# Design review: a helical minibinder against a DUF1214 protein

This site on a DUF1214 domain-containing protein from Burkholderiales posed a problem of mixed chemistry. Its strands carried aromatic rings alongside an arginine, while its loops combined hydrophobic side chains with charges of both signs. A binder had to cover the nonpolar surface without cutting charged groups off from water or a partner.

Target sequence: MYETLRRQDQPRQLGGGWALPVAVRSHWGDDHLTRARVARNLIGALGIEEAMYPTAEVDADGRPLHGSQAYELRFPPGGLPRVGAFWSLTMYRRSDCLFVDNPLRRYSIGDRTPGLRPGPGGELVLRLQAQDPGPGHHWLPAPAGEPFYVVLRLYQPQEEHLQFRYAYPPLHRLG

Starting binder, 75 residues: SSEFRELKAEIGKLSVQLEISFFQNARNLSPDEIKEVLNIFDDFKEKLADAETPEELYELVKEFIEKLIEFARRQ

Predicted starting complex, target first:
């Protein structure tokens, strides 16, 4: 089991445009951070499997996510991630993997974000876009005019996630 | 400079890959411990995005590694 997980050289597809990324070891060959090699060795010493990081680079139609568009990520009633600790959705600029400057200084949104709550029908809808969508929306700012990707960070994921039975909602392009 | 921006982007890519590997390989962390390590990564990524000089970058990386080592030693 452990060796099998450490030998995943390709992203595992989860459906809905989501995939589990390849483990970091394949990218340490050209290292500009001497201390990053130390941190990699520490990861091996700390153990495994307390989190999953499903990642989306495309929308529901397989088109690359781009900050010139607006998107919804819609969790149906009772369809929030199944976690023992907490979850968050994190926004990254695709070109450099950095946080995106925005008026809210918001780089993640999740079950620990103040005021995040399902709407009247029980759905939780997250809006991903560069422009402020206005009041009443749960906004995760995207980079204006640039490609992006998001990571759904799951801490203490439960069996539905671990057994790949959870239906990850796709990102739906608006307009 | 373009060399600085490229170095910063490479560190950005490495930090995301490190975070993924760390949390996908971690075990027996309490929710409070998960929050602590997540804050270490997120604080670094915020400061990294704002860094404007190589000196700032080196100090940020040093602080980040030291915090991770300190956390690991308490485990």
């Amino acid at each position: 089991m452990y060796e099998t997980l450490r030998r995943q050289d390709q992203p595992r597809q989860l459906g809905g445009g989501w995939a589990l990324p390849v483990a970091v070891r394949s990218h340490w060959g050209d290292d500009h951070l001497t201390r990053a090699r130390v941190a990699r060795n520490l990861i091996g010493a700390l153990g495994i499997e307390e989190a999953m990081y499903p990642t989306a680079e495309v929308d529901a139609d397989g088109r690359p996510l781009h900050g010139s568009q607006a998107y919804e990520l819609r969790f149906p009633p009772g369809g929030l991630p199944r976690v023992g600790a907490f979850w968050s959705l994190t926004m990254y600029r695709r070109s450099d993997c950095l946080f995106v400057d925005n008026p809210l200084r918001r780089y993640s949104i999740g079950d620990r974000t103040p005021g995040l709550r399902p709407g009247p029908g029980g759905e939780l809808v997250l809006r991903l876009q560069a422009q402020d969508p206005g009041p009443g929306h749960h906004w995760l700012p995207a980079p204006a005019g640039e490609p992006f990707y998001v990571v759904l960070r799951l801490y203490q994921p439960q069996e539905e996630h671990l057994q790949f039975r959870y239906a990850y909602p796709p990102l739906h392009r608006l307009g | 400079s373009s060399e600085f921006r490229e170095l910063k982007a490479e560190i950005g890519k490495l930090s995301v890959q490190l975070e993924i590997s760390f949390f996908q390989n971690a075990r027996n962390l309490s929710p409070d411990e998960i929050k602590e390590v997540l804050n270490i990564f997120d604080d670094f990524k915020e400061k990294l995005a704002d860094a404007e000089t190589p000196e700032e970058l080196y100090e940020l990386v040093k602080e980040f590694i030291e915090k991770l080592i300190e956390f690991a030693r308490r485990q």

All structures and outcomes described here came from computation, not from experiment.

In the starting model, the binder's first helix ran from target Asp96 and Leu98 past Tyr92 and Tyr53 to Tyr155. A loop hydrogen-bonded to target Glu50 and Gln156, and the second helix returned across target Phe86, Phe99 and Tyr107. Binder Glu19 and Asp42 both formed salt bridges with target Arg153.

## The target's Ser95 to Tyr107 stretch and the Ala85 edge

What changing binder lysine 13 to arginine and leucine 14 to methionine did, basically, was leave predicted binding about as it was. Lys13, on the first helix, had rested against target Asp96 and Cys97. Arg13 kept Cys97 and hydrogen-bonded to the target's Ser95 backbone, apparently an even trade. Position 14 had no lasting contact in either form, and the starting design remained the baseline.

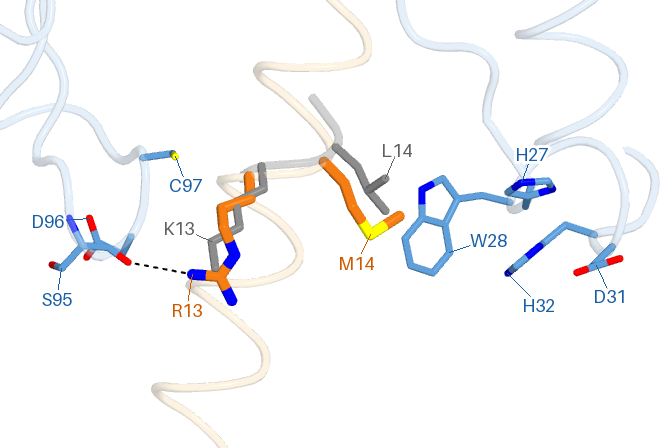
Lysine 13 to arginine and leucine 14 to methionine near target Trp28, Ser95, Asp96 and Cys97, with old side chains gray, new ones orange and target residues blue. Each close-up shows one of several predicted models, with close polar atoms joined by dashes; the description keeps to bonds found in a majority of the models.

As a result of changing binder glycine 12 to valine and lysine 13 to leucine, much predicted affinity was lost. Gly12 had just grazed target Asp96, Cys97 and Leu98, so a branched side chain may not have fitted, and Leu13 removed a positive charge beside that aspartate. The mutant could not be placed reliably on the target and was dropped.

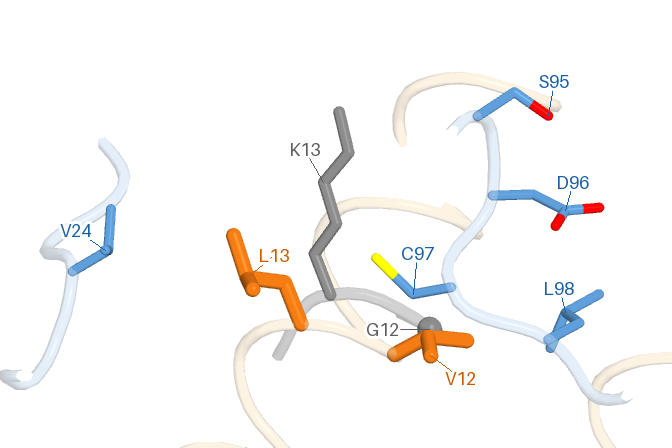
Glycine 12 to valine and lysine 13 to leucine, with target Asp96, Cys97 and Leu98.

Changing proline 31 to serine and alanine 49 to leucine, at opposite ends of the binder's second helix, improved predicted binding. Ser31 loosened the proline's contact with target Ala85 and Gln156. However, where Ala49 had hardly reached target Phe99, Leu49 lay against Phe99, Asp101 and Tyr107. The added hydrophobic burial plausibly outweighed the loss, although neither replacement was tested alone. Both entered the baseline.

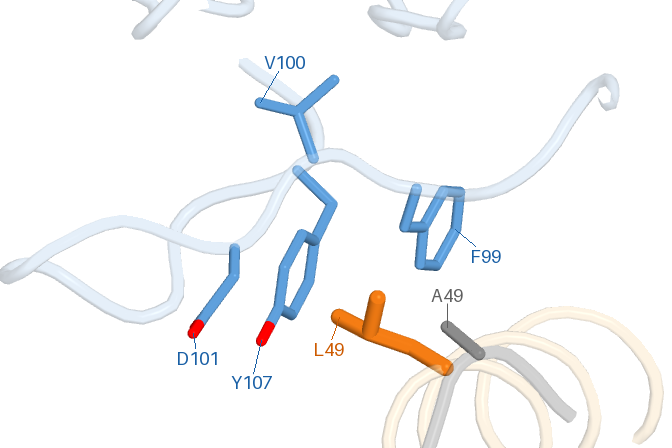
Alanine 49 to leucine, with target Phe99, Asp101 and Tyr107.

Once leucine 14 to aspartate and serine 31 to aspartate were introduced, the design became a far weaker binder in the model, with no dependable placement. In the baseline, Leu14 had come to rest on target Trp28, and Ser31 lay near target Ala85 and Phe86. Carboxylates are costly to strip of water and probably suited these nonpolar neighbors poorly. Neither was kept.

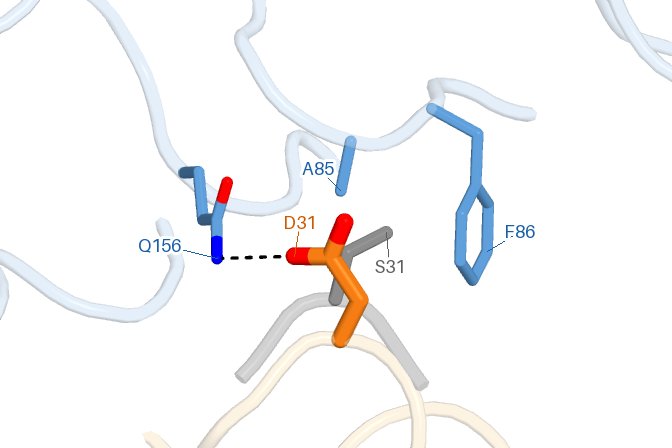
Serine 31 to aspartate, with target Ala85, Phe86 and Gln156.

## The aromatic center and its flanks

The effect of changing binder isoleucine 20 to lysine and phenylalanine 23 to tyrosine was to reduce predicted binding sharply. From the first helix, Ile20 had covered target Pro21 and Tyr53, while Phe23 met target Ala51, Tyr53 and Tyr155. A charge and a hydroxyl may have been hard to bury there, but no trustworthy complex emerged to show it. The baseline stood.

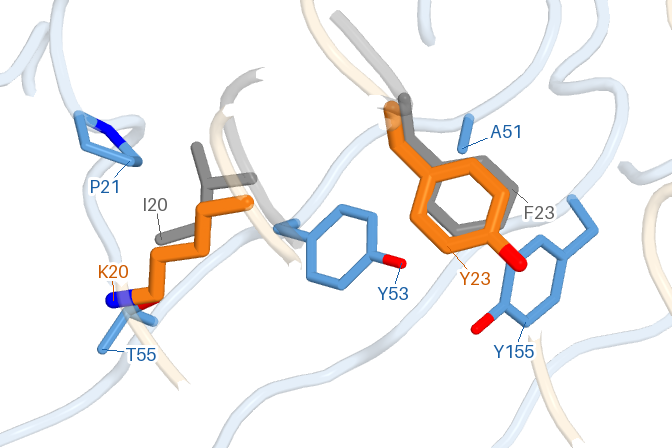
Isoleucine 20 to lysine and phenylalanine 23 to tyrosine, with target Pro21, Ala51, Tyr53 and Tyr155.

With binder valine 16 changed to isoleucine and phenylalanine 22 to lysine, a great deal of predicted affinity was lost. Val16 had sat against target Tyr92, and Phe22 against target Ile43. The mutant's position was uncertain, leaving crowding by isoleucine and loss of the aromatic contact as possible causes. It was set aside.

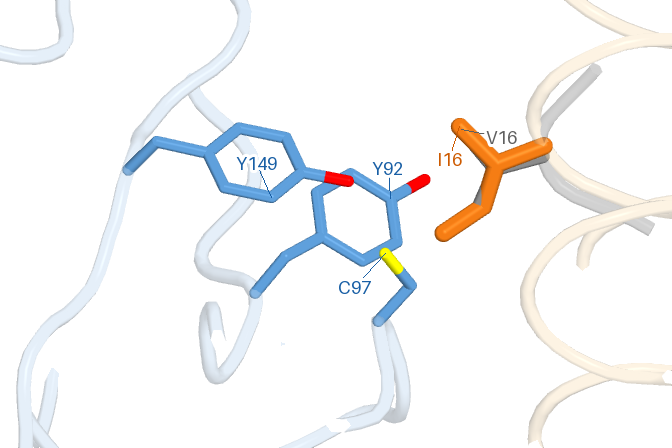
Valine 16 to isoleucine, with target Tyr92, Cys97 and Tyr149.

Changing binder phenylalanine 23 to tyrosine and aspartate 42 to glutamine greatly weakened predicted binding, and no credible arrangement was found. Neutral glutamine could not reproduce the salt bridge from the second helix to target Arg153. Tyr23 had again accompanied a large loss, suggesting that its hydroxyl fitted poorly near target Ala51 and Tyr155, though it was never isolated. Both were discarded.

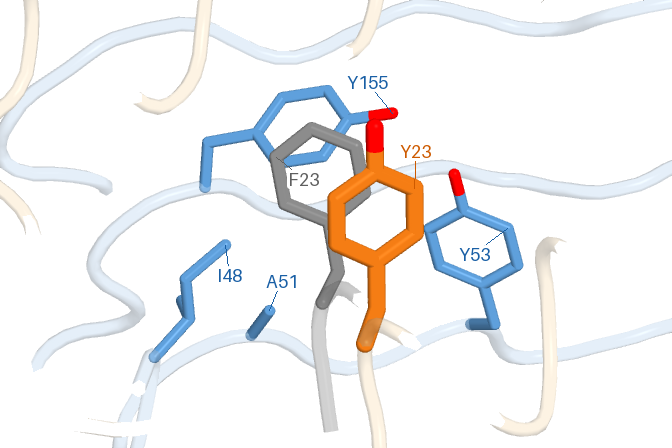
Phenylalanine 23 to tyrosine, with target Ile48, Ala51, Tyr53 and Tyr155.

Once lysine 8 to tyrosine and glutamate 46 to tryptophan were introduced, the binder was predicted to hold far more weakly. Lys8 had leaned on target Leu98, and Glu46, on the second helix, on target Phe99 and Tyr107. Rigid rings may not have fitted where flexible chains had. The mutant had no convincing orientation and was not retained.

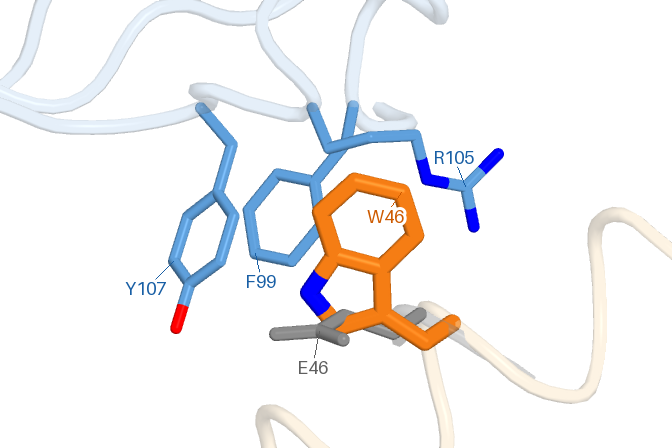
Glutamate 46 to tryptophan, with target Phe99, Arg105 and Tyr107.

What changing binder glutamate 19 to aspartate and phenylalanine 22 to histidine did was cut predicted binding severely. Glu19 had hydrogen-bonded to target Tyr53 and paired with Arg153. Aspartate kept the charge but, being a carbon shorter, perhaps lacked the reach, while histidine offered target Ile43 a more polar ring. The geometry remained unresolved, and the baseline was unchanged.

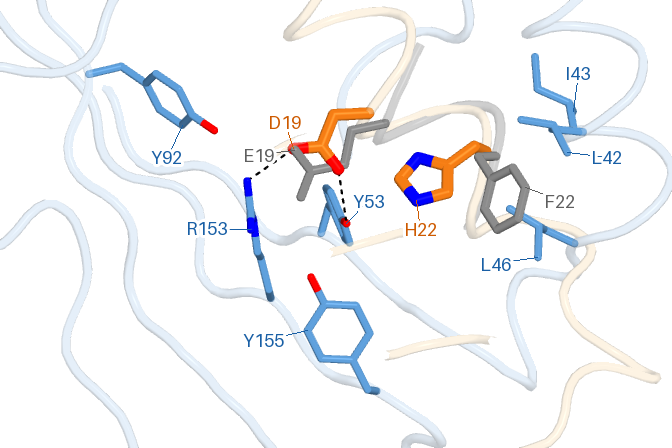
Glutamate 19 to aspartate and phenylalanine 22 to histidine, with target Ile43, Tyr53 and Arg153.

As a result of changing binder glutamine 17 to histidine and glutamate 46 to tyrosine, predicted affinity fell. Gln17 had no regular partner in the baseline, and His17 only brushed target Val24. Tyr46 preserved the contact with target Phe99 and Tyr107, but binder Asp50 lost its salt bridge to target Arg105. Poorer charge pairing there may explain the decline, and the mutant was dropped.

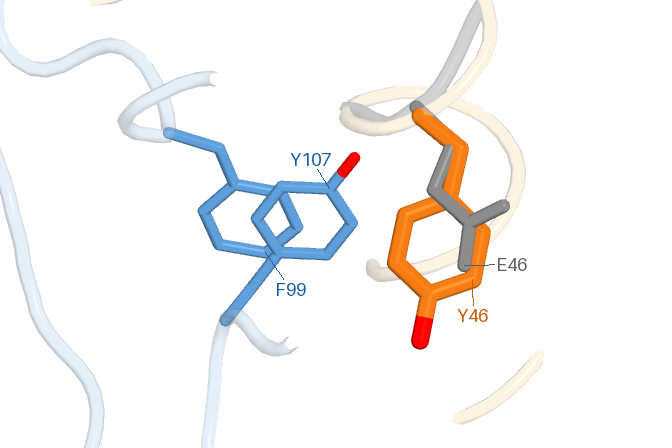
Glutamate 46 to tyrosine, with target Phe99 and Tyr107 and the old binder laid onto the new pose.

Changing binder glycine 12 to aspartate and leucine 29 to tyrosine weakened predicted binding drastically, leaving no reliable complex. Asp12 would have brought bulk and a like charge beside target Asp96. Tyr29, in the binder's loop, might have disturbed the backbone hydrogen bond to target Gln156. Neither was carried forward.

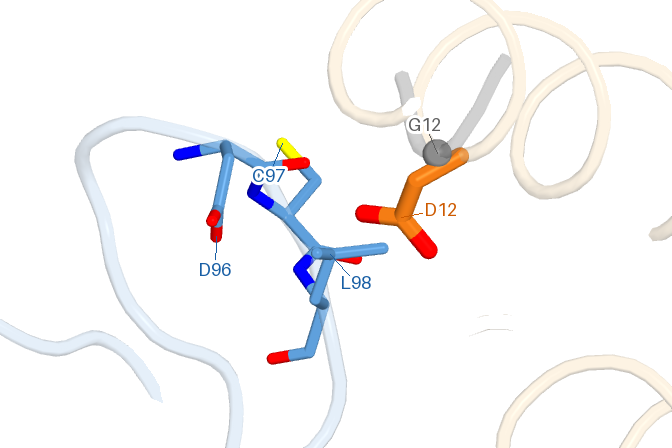
Glycine 12 to aspartate, with target Asp96, Cys97 and Leu98 and the mutant laid onto the earlier design's pose.

Once valine 16 to proline and isoleucine 65 to arginine were introduced, the design became a much weaker binder by prediction. Pro16 gave up the contact with target Tyr92 and only skimmed Tyr149, while position 65, on the third helix, had no lasting contact either way. Proline probably distorted the first helix, and arginine may have unsettled the fold. Binder Glu19 gained a hydrogen bond to target Tyr155, but the baseline stood.

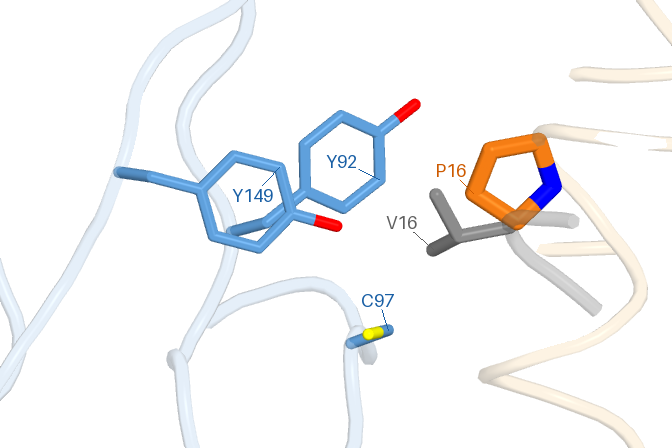
Valine 16 to proline, with target Tyr92, Cys97 and Tyr149.

## The target's Phe86 patch and Arg105 rim

What changing binder isoleucine 11 to leucine and serine 31 to proline did was boost predicted binding. The restored proline settled against target Ala85 and Gln156, which serine had scarcely reached, and its rigid ring plausibly suited the start of a helix. Position 11 had no persistent target contact before or after. The binder also shifted, and its Arg27 left target Gly47, so the gain could not be assigned to proline alone. This mutant became the baseline.

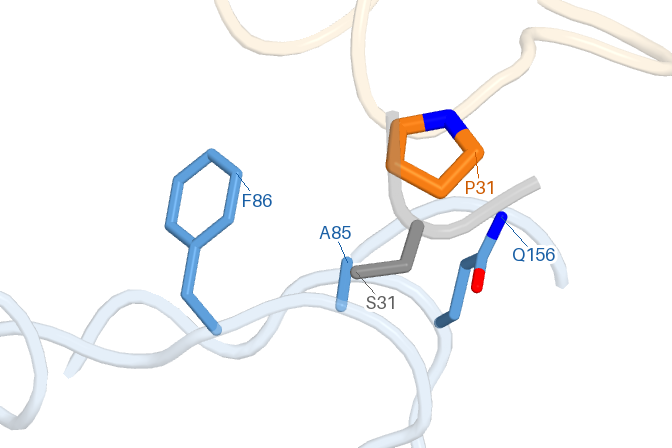
Serine 31 to proline, with target Ala85, Phe86 and Gln156.

As a result of changing binder phenylalanine 23 to methionine and aspartate 50 to tyrosine, predicted affinity was essentially neither gained nor lost. Met23 kept target Tyr155 and exchanged Ala51 for Tyr53. Tyr50 surrendered the salt bridge to target Arg105, but lay against Arg105 and Asp101 and hydrogen-bonded to Asp101 and Tyr107.

Binder Glu46 took over the salt bridge and hydrogen-bonded to target Tyr107, leaving Phe99. Binder Lys8 lost target Leu98, and binder Leu29 lost its backbone bond to target Gln156. Gains and losses seemed to cancel, and the baseline was kept.

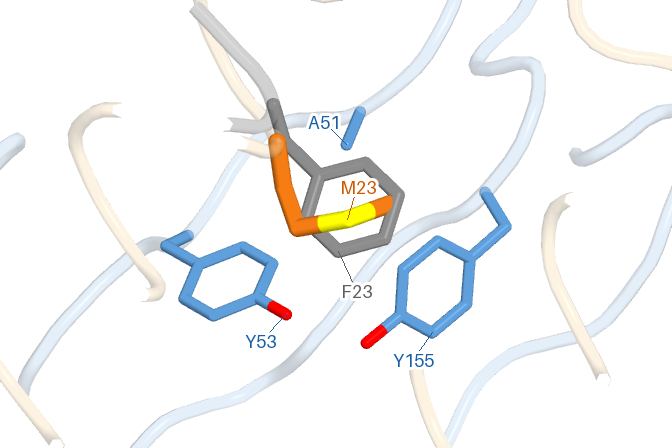
Phenylalanine 23 to methionine, with target Ala51, Tyr53 and Tyr155.

Changing binder glutamine 17 to alanine and aspartate 50 to tyrosine improved predicted binding. Tyr50 again engaged target Asp101, Arg105 and Tyr107, with the same changes at binder Glu46 and Lys8, but Phe23 and the Leu29 backbone bond were now preserved. This suggested a useful network around Tyr50 whose benefit Met23 had offset. Position 17 had no regular target contact in either form, although alanine may have helped by stabilizing the helix. Both replacements joined the baseline.

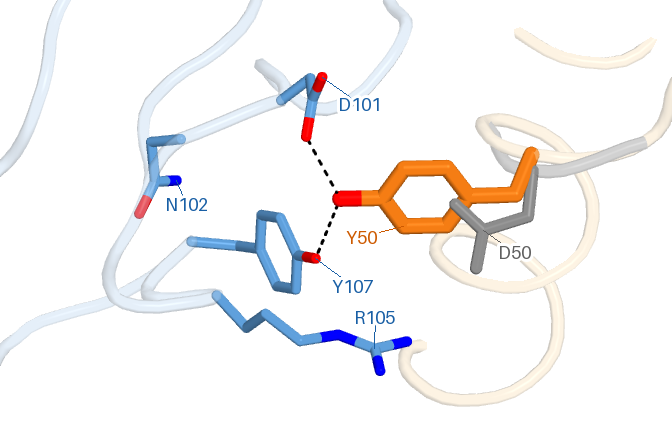
Aspartate 50 to tyrosine, with target Asp101, Asn102, Arg105 and Tyr107.

Once isoleucine 34 to lysine and tyrosine 50 to asparagine were introduced, the binder was expected to be far weaker. Lys34 kept the isoleucine's contacts with target Phe86, Tyr155 and Gln156 and added a salt bridge to Glu50, but Asn50 held none of the tyrosine's partners. Binder Gln24 and Arg27 gained hydrogen bonds to the target backbone, while binder Phe23 and Leu29 lost target Ala51 and Gln156, respectively. The new polar bonds apparently could not repay those losses and the cost of a charge among aromatic rings. The mutant was discarded.

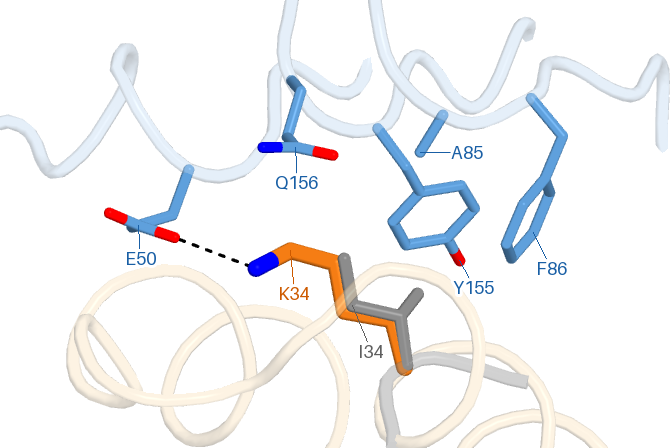
Isoleucine 34 to lysine, with target Glu50, Phe86, Tyr155 and Gln156.

The net effect of changing binder lysine 35 to leucine and leucine 38 to tryptophan was to leave predicted binding much as it was. Both positions still met target Phe86. Leu35 replaced a like-charge approach to target Arg112 with packing, and Trp38 reached target Arg153 as well as Tyr155. Binder Glu19 and Gln24 also gained hydrogen bonds. These contacts did not explain the lack of improvement, and neither replacement was adopted.

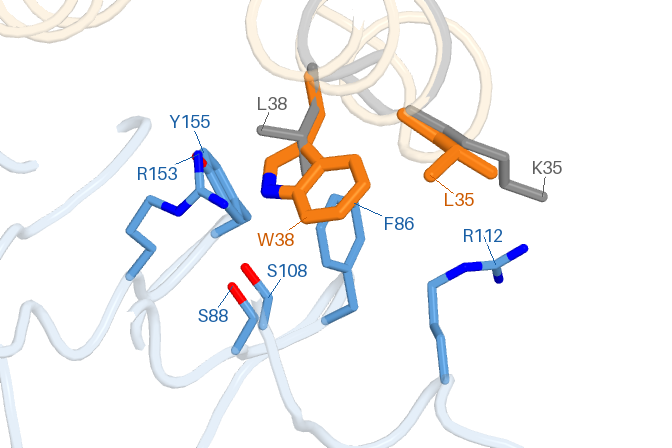
Lysine 35 to leucine and leucine 38 to tryptophan, with target Phe86, Arg112, Arg153 and Tyr155.

As a result of changing binder leucine 29 to alanine and leucine 49 to proline, predicted affinity fell steeply. Ala29 touched target Leu46 in place of the backbone bonds to Glu50 and Gln156, and Pro49 met target Leu98 instead of Phe99, Asp101 and Tyr107. The binder shifted, making new contacts around target Leu42 and Gly47, and its Glu46 lost the hydrogen bond to target Tyr107. Proline may have deformed the second helix, though the loop replacement could also have contributed. The baseline was retained.

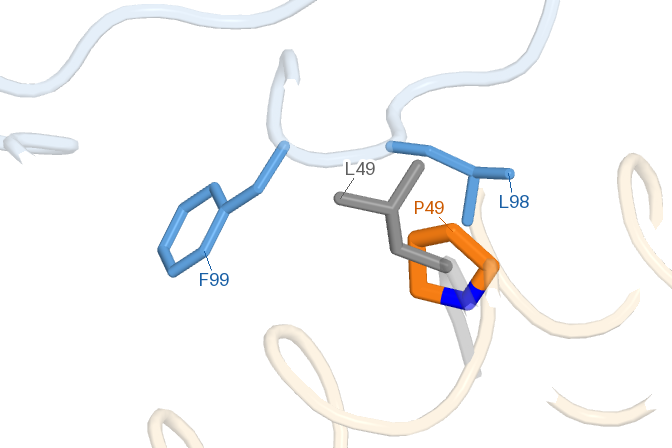
Leucine 49 to proline, with target Leu98 and Phe99 and the old binder laid onto the new pose.

## The whole interface

The best design carried isoleucine 11 to leucine, glutamine 17 to alanine, alanine 49 to leucine and aspartate 50 to tyrosine, with Pro31 restored. It was predicted to bind far better than the starting design, and its interface was modelled with confidence.

Its sequence: SSEFRELKAELGKLSVALEISFFQNARNLSPDEIKEVLNIFDDFKEKLLYAETPEELYELVKEFIEKLIEFARRQ

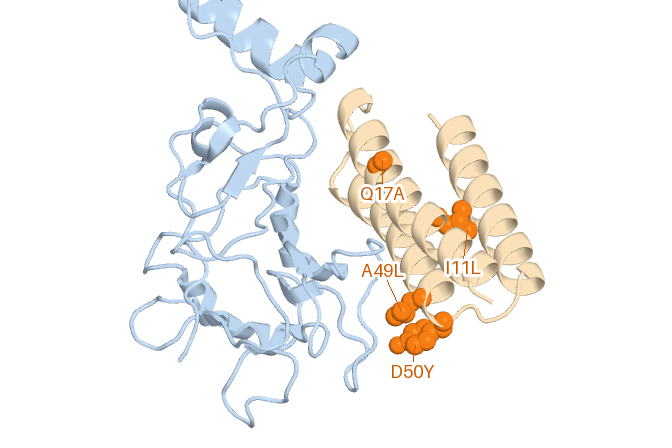
The whole final complex, with the target pale blue, the binder pale orange and side chains that differ from the start as orange spheres.

At the center, the predictions favored keeping hydrophobic binder residues over the target's rings: Val16 on Tyr92, Ile20 on Tyr53, Phe23 on Tyr155, and Ile34 and Leu38 on Phe86 and Tyr155. They also favored retaining binder Glu19 and Asp42 as acidic partners for target Arg153. At one end, the preferred binder had a loop whose backbone bonded to target Glu50 and Gln156, followed by Pro31 against target Ala85. At the other, it offered hydrophobic Leu49 to target Phe99 and Tyr107, the ring and hydroxyl of Tyr50 to target Asp101, Arg105 and Tyr107, and acidic Glu46 to target Arg105.

Because replacements came in pairs, the cautions about individual binder positions were inferences. The predictions favored leaving Gly12 small and Phe22 in place, and avoiding new charges at 14, 20, 31 and 34, a shorter acid at 19, tyrosine at 23, aromatic rings at 46, and proline at helical positions 16 and 49. Arg13, Met14, Leu35 and Trp38 appeared tolerated in their pairs, but brought no predicted gain.